User: How can an antibody grip a surface that mixes acidic side chains, which favor water, with bulky tyrosines and exposed backbone? That is the problem at this site on the CopG family transcriptional regulator / antitoxin EndoAI from Bacillota.

The target sequence is: MVTLEQKLQQEVIGSCEIAEKEYGCNMTRFLETINRFGIVRTAQEIFRKGRTSDCFNKLVEARVLELTMEATIVKAQYAELFTDEEVNYCYDLLCEKGYY

The starting Fv, with heavy chain (HC) and light chain (LC) each numbered sequentially, is: VH: EVQLQESGPSLVKPSQTLSLTCSVTGDDYGYSVMSWIRKFPGNKLEYMGYIKGDGNTFYHPSLKSRISITRDTSKNQYYLQLNSVTTEDTATYYCARGIYPYWGQGTSVTVSS VL: DIVLTQSPATLSVTPGDSVSLSCRASQSVRTRLHWYQQKSHESPRLLIKYASERMSGIPSRFSGSGSGTDFTLSINSVETEDFGMYFCQQLFQPPLTFGGGTKLEIK

Reply: It has to replace the water it displaces with suitable polar partners while fitting around the rings. All structures and binding effects here are computed, not measured.

At the start, the LC faces the target from V74 to D92, while the HC meets R63, E66 and the tail, G98 to Y100. Each mutant is compared with the template, the best design so far.

User: What does LC R32E do?

Reply: It is expected to reduce affinity. In CDR-L1, R32 hydrogen-bonds to the backbone of target V74 and lies against target Y91. Glutamate cannot donate that bond, a plausible cause, though the mutant's placement is too uncertain to describe new contacts.

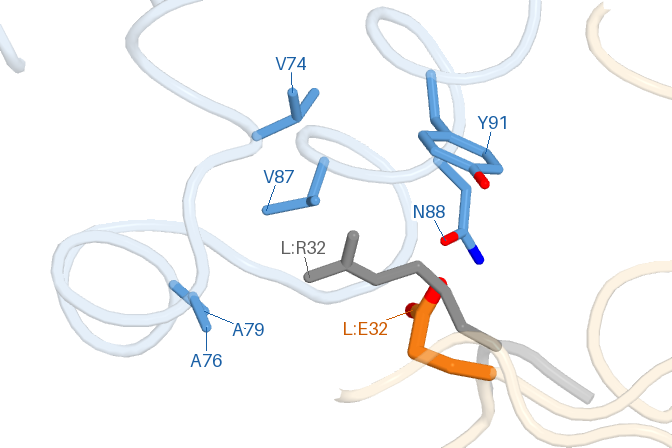
LC R32E is overlaid on the earlier pose near target V74 and Y91, with the old side chain gray, the new one orange and target residues blue. The close-ups each come from a single predicted structure, whose polar contacts are dashed; the text follows the consensus of the predictions, so the two can differ.

User: And LC R30E, in the same loop?

Reply: The modelled interaction gets weaker. R30 forms a salt bridge with target D84 and hydrogen-bonds to the backbone of target A79 and F82. No reliable pose emerges, but glutamate would bring negative charge to a spot rich in oxygen atoms. The starting design stays the template.

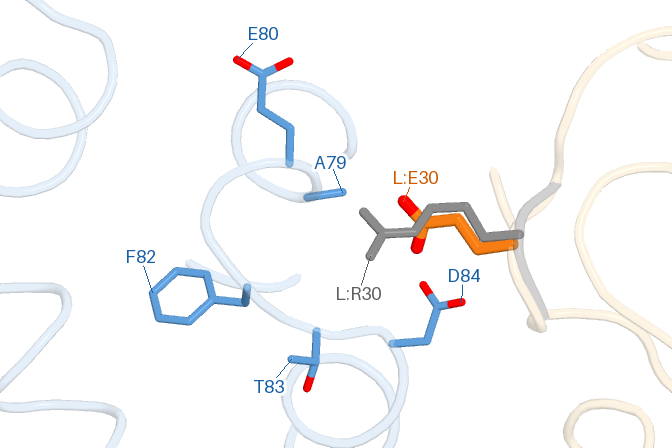
LC R30E is overlaid on the earlier pose beside target A79, F82 and D84.

User: What about HC G30D with LC R30E/Y50K?

Reply: This mutant is predicted to destabilize the complex and is dropped. HC G30 only grazes target R63, whereas LC Y50, in CDR-L2, rests on target N88, Y91 and D92. The new arrangement is uncertain, and since R30E is unfavorable alone, the other swaps cannot be judged.

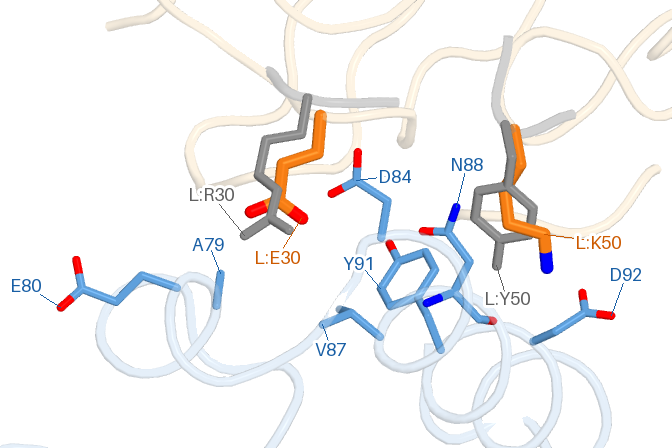
LC R30E/Y50K is overlaid on the earlier pose near target D84, N88, Y91 and D92.

User: What happens with HC V33G in CDR-H1?

Reply: Affinity is expected to rise, and this becomes the template. Valine packs against target G98, Y99 and Y100; glycine keeps only the backbone hydrogen bond to G98. In CDR-H2, however, HC G53 gains a backbone bond to target Y99, and HC K52 reaches target Y100. Valine's branching close to the backbone may hinder the fit of the tail.

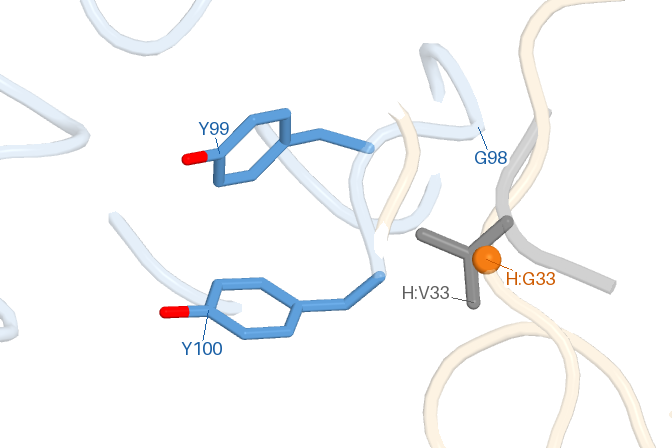
HC V33G is shown with target G98, Y99 and Y100.

User: How does LC R30Q fare?

Reply: The modelled interaction gets much weaker, so arginine stays. In this template it touches target D84 and hydrogen-bonds to the backbone of target A79. The mutant has no dependable pose. With both glutamine and glutamate unfavorable, arginine's positive charge or reach probably matters.

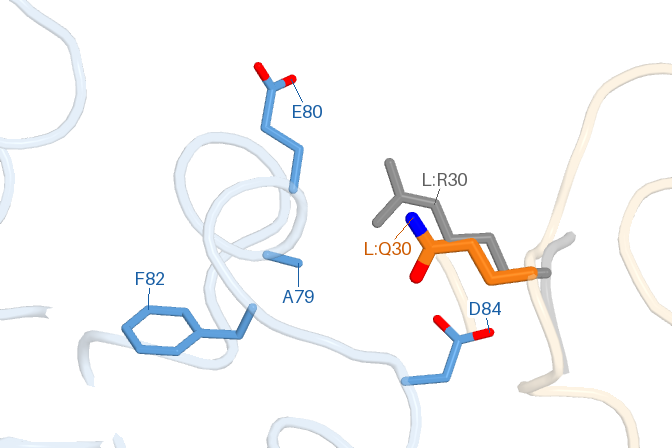
LC R30Q appears beside target A79, F82 and D84.

User: And HC G33L?

Reply: Predicted affinity is about unchanged, and glycine is kept. Leucine preserves the backbone bond to target G98 and packs on target Y99 and Y100, but the contacts just gained by HC K52 and G53 disappear. These changes may cancel, so small size alone does not explain glycine's advantage over valine.

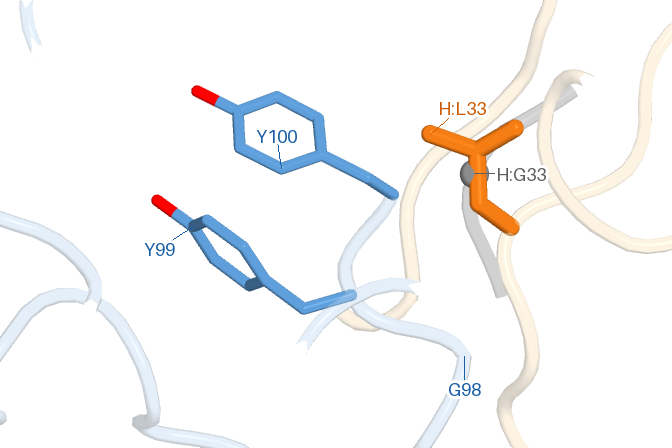
HC G33L is shown against target G98, Y99 and Y100.

User: What does HC K52R/G53P do?

Reply: It is predicted to destabilize the complex greatly and is set aside. K52 lies on target Y99 and Y100, and G53 bonds to the Y99 backbone. Proline lacks a backbone NH and restricts the loop, which could matter, but the pose is unresolved and the swaps are not separated.

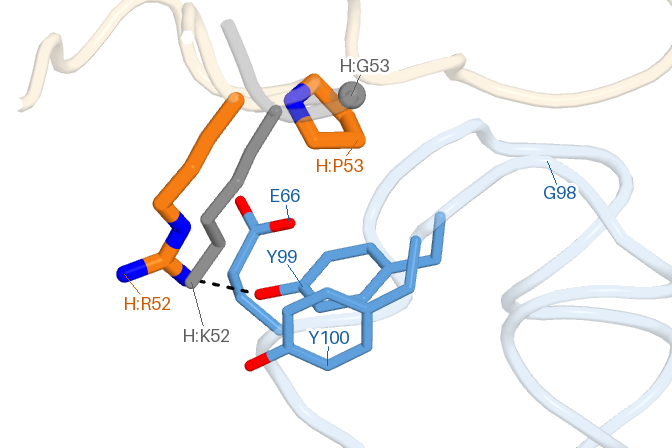
HC K52R/G53P is shown near target E66, G98, Y99 and Y100.

User: What about HC K52G/G98Y with LC T31I?

Reply: A large loss of affinity is expected, so the template stands. The swaps remove the HC lysine lying on the tail, add bulk where CDR-H3 bonds to the backbone of target Y100, and delete the LC hydroxyl that bonds to target N88. Without a trustworthy pose, none can be singled out.

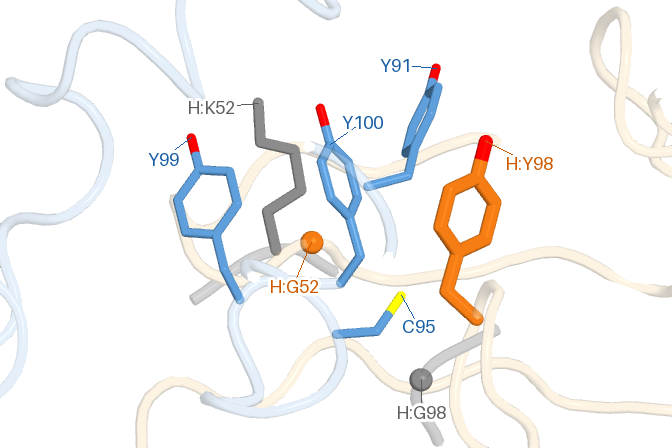
HC K52G/G98Y is drawn with target Y91, C95, Y99 and Y100.

User: How about LC L91F in CDR-L3?

Reply: The modelled interaction gets stronger, and F91 is carried forward. Leucine hardly reaches target Y91, while phenylalanine packs against it. LC R32 loses a hydrogen bond to that tyrosine but gains contact with target V87. The larger, flat ring probably fills the space better.

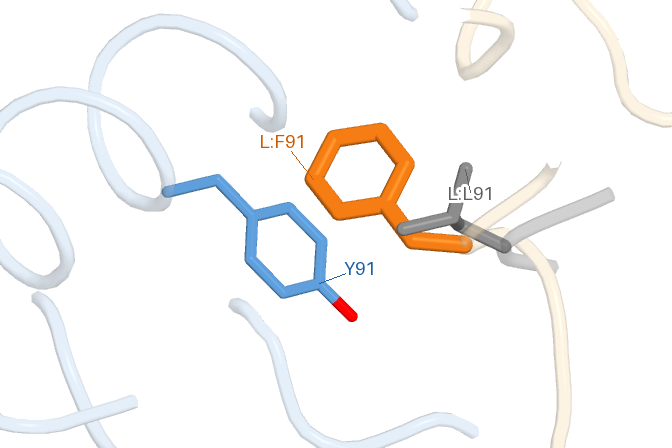
LC L91F is shown beside target Y91.

User: And HC Y50F/K52R in CDR-H2?

Reply: The pair is predicted to stabilize the complex and joins the template. HC Y50 has no persistent target contact, but F50 packs on target Y100. R52 keeps lysine's contact with that ring and adds packing and a hydrogen bond to target Y99. Either swap may help, and arginine is evidently tolerated here.

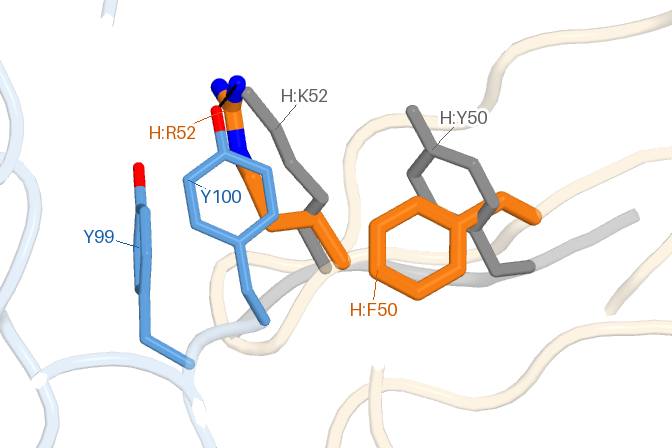
HC Y50F/K52R is shown with target Y99 and Y100.

User: What comes of HC G53P/I99L?

Reply: Expected affinity falls sharply, and the mutant is dropped. Proline touches target Y99 but loses glycine's backbone bond to it, while HC R52 leaves target Y100. In CDR-H3, leucine keeps isoleucine's contacts with target Y91 and Y100 but misses C95. Both losses could contribute.

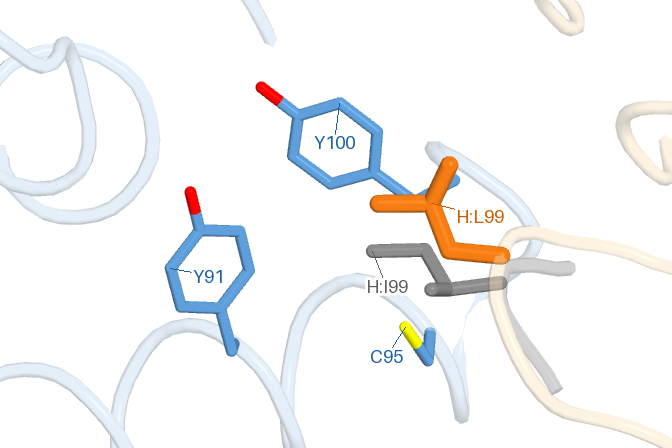
HC I99L is drawn with target Y91, C95 and Y100.

User: What about HC D54R with LC Y50K?

Reply: The modelled interaction weakens, leaving the template unchanged. HC D54 sits near the like-charged target E66. In the mutant the pose shifts: R54 forms a salt bridge with target E22 and a hydrogen bond with target Y23. LC K50 pairs with target D92 but loses tyrosine's packing on N88 and D92. HC G33, F50 and R52 also lose contacts with the tail, which may outweigh the new charge pairs.

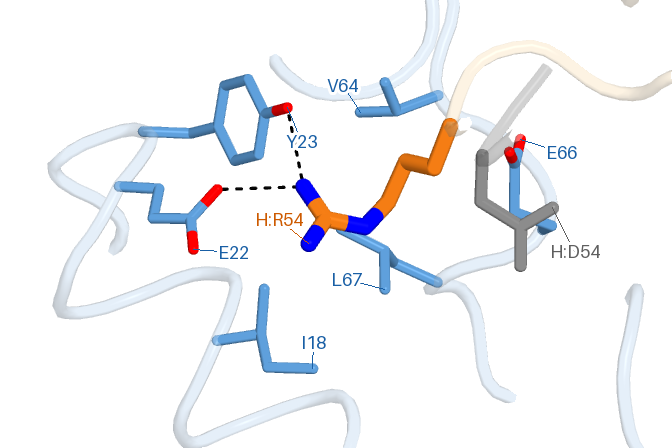
HC D54R is shown near target E22, Y23 and E66, with the old binder overlaid on the new pose.

User: And HC Y29Q in CDR-H1?

Reply: It is expected to leave affinity about the same and is not adopted. Tyrosine leans on target K97, whereas glutamine only brushes target R63. The K97 contact therefore seems dispensable.

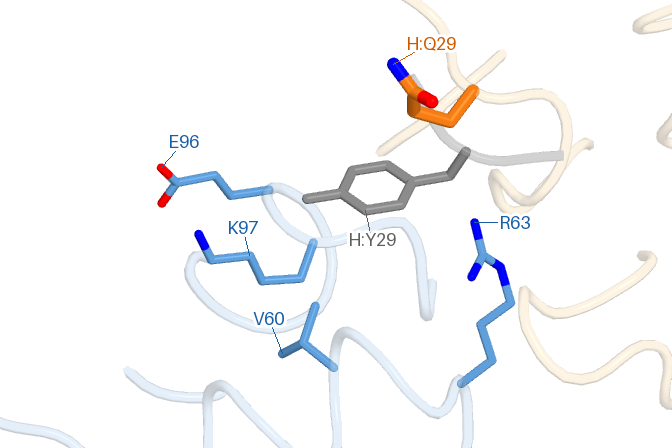
HC Y29Q appears near target R63 and K97.

User: What does HC G53P do alone?

Reply: It is predicted to destabilize the complex, so glycine remains. Again, packing on target Y99 replaces the backbone bond, and HC R52 loses target Y100. Proline apparently costs more than it returns while the loop uses those contacts.

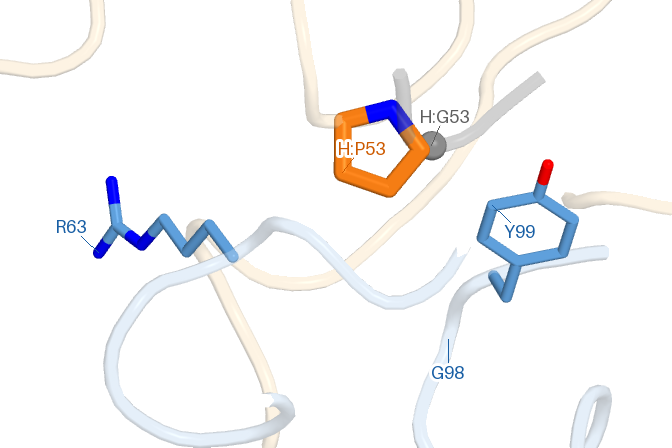
HC G53P is shown beside target R63, G98 and Y99.

User: How does HC Y29F with LC T31V fare?

Reply: The modelled interaction holds about steady, and neither swap is kept. HC F29 retains the contact with target K97. LC V31 still touches target D84 but gives up threonine's hydrogen bonds to D84 and N88. Those bonds may add little, or LC R32's regained bond to the backbone of target V74 may compensate.

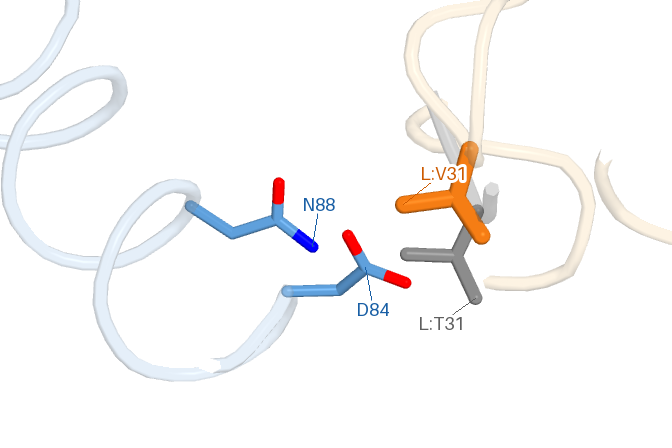
LC T31V is shown with target D84 and N88.

User: What about HC D54S/G98D/I99L?

Reply: This mutant is expected to enhance affinity and becomes the template. S54 removes the like-charge clash with target E66 and hydrogen-bonds to it, as HC N56 now does; S54 also bonds backbone to backbone with target R63. HC G53 loses its bond to target Y99, and HC R52 its contact with target Y100.

In CDR-H3, D98 touches target C95 and takes over the backbone bond to target Y100 from position 99, where leucine still packs on target Y91, C95 and Y100. Relieved repulsion plausibly helps, but this comparison cannot apportion the gain.

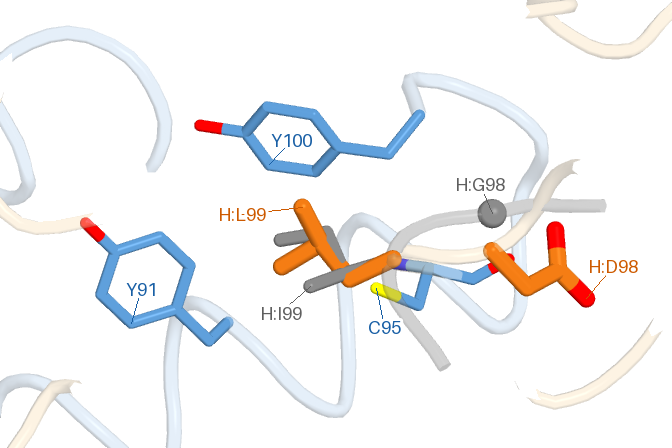
HC G98D/I99L is shown with target Y91, C95 and Y100.

User: And HC D28S/G30K/G53P?

Reply: The modelled interaction gets stronger, and these swaps enter the template. Position 28 has no lasting target contact before or after, and K30 only skims target R63. P53 packs on target R63, G98 and Y99, where glycine had little contact, and HC Y31 gains target E61. Proline may fit now because the backbone bond at 53 is already gone, though the accompanying swaps could also be responsible.

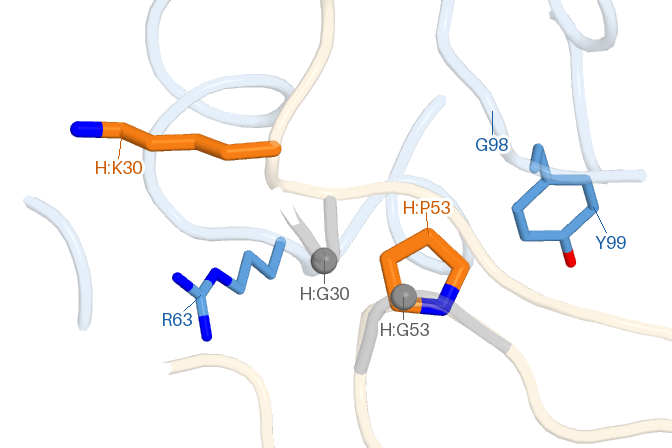
HC G30K/G53P is drawn near target R63, G98 and Y99.

User: What does HC D98G do?

Reply: It is predicted to reduce affinity, so aspartate stays. In this template, D98 hydrogen-bonds to target Y91 and packs on target Y91 and Y100. Glycine retains only the backbone bond to Y100, suggesting that the side chain itself contributes.

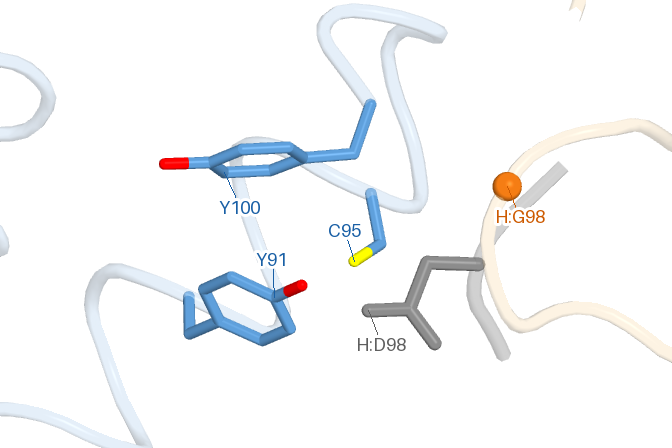
HC D98G is shown beside target Y91, C95 and Y100.

User: Which design is best overall?

Reply: It carries HC D28S/G30K/V33G/Y50F/K52R/G53P/D54S/G98D/I99L and LC L91F. Its interface is modelled with confidence, and its expected affinity is far higher than at the start.

Its sequence is: VH: EVQLQESGPSLVKPSQTLSLTCSVTGDSYKYSGMSWIRKFPGNKLEYMGFIRPSGNTFYHPSLKSRISITRDTSKNQYYLQLNSVTTEDTATYYCARDLYPYWGQGTSVTVSS VL: DIVLTQSPATLSVTPGDSVSLSCRASQSVRTRLHWYQQKSHESPRLLIKYASERMSGIPSRFSGSGSGTDFTLSINSVETEDFGMYFCQQFFQPPLTFGGGTKLEIK

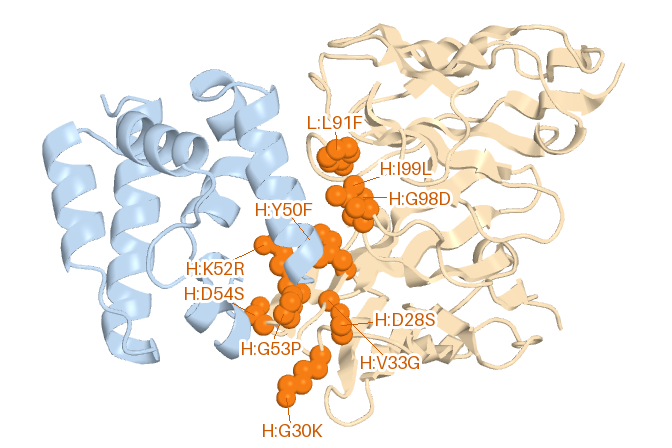
The whole final complex shows the target in pale blue, the binder in pale orange and side chains that differ from the start as orange spheres.

User: So what does this target want from a binder?

Reply: The predictions favor arginines at LC 30 and 32, serving target D84 and the exposed backbone at V74, A79 and F82. Around target Y91 they favor an aromatic ring at LC 91 and aspartate at HC 98. LC Y50 and HC L99 also pack there, and framework LC K49 pairs with target D92, though their separate contributions are unknown.

Along the target's tail, the preferred design uses backbone bonds from HC 33 and 98, with glycine or leucine favored over valine at 33, and HC R52 against target Y99. Near target E66 it uses neutral polar groups, HC S54 and N56. HC 29 and LC 31 appear more forgiving.

The predictions argue against replacing those LC arginines with acidic residues, or LC R30 with glutamine. They also discourage proline at HC 53 while that position bonds to the target's backbone, and new salt bridges that come at the cost of the grip on the tail.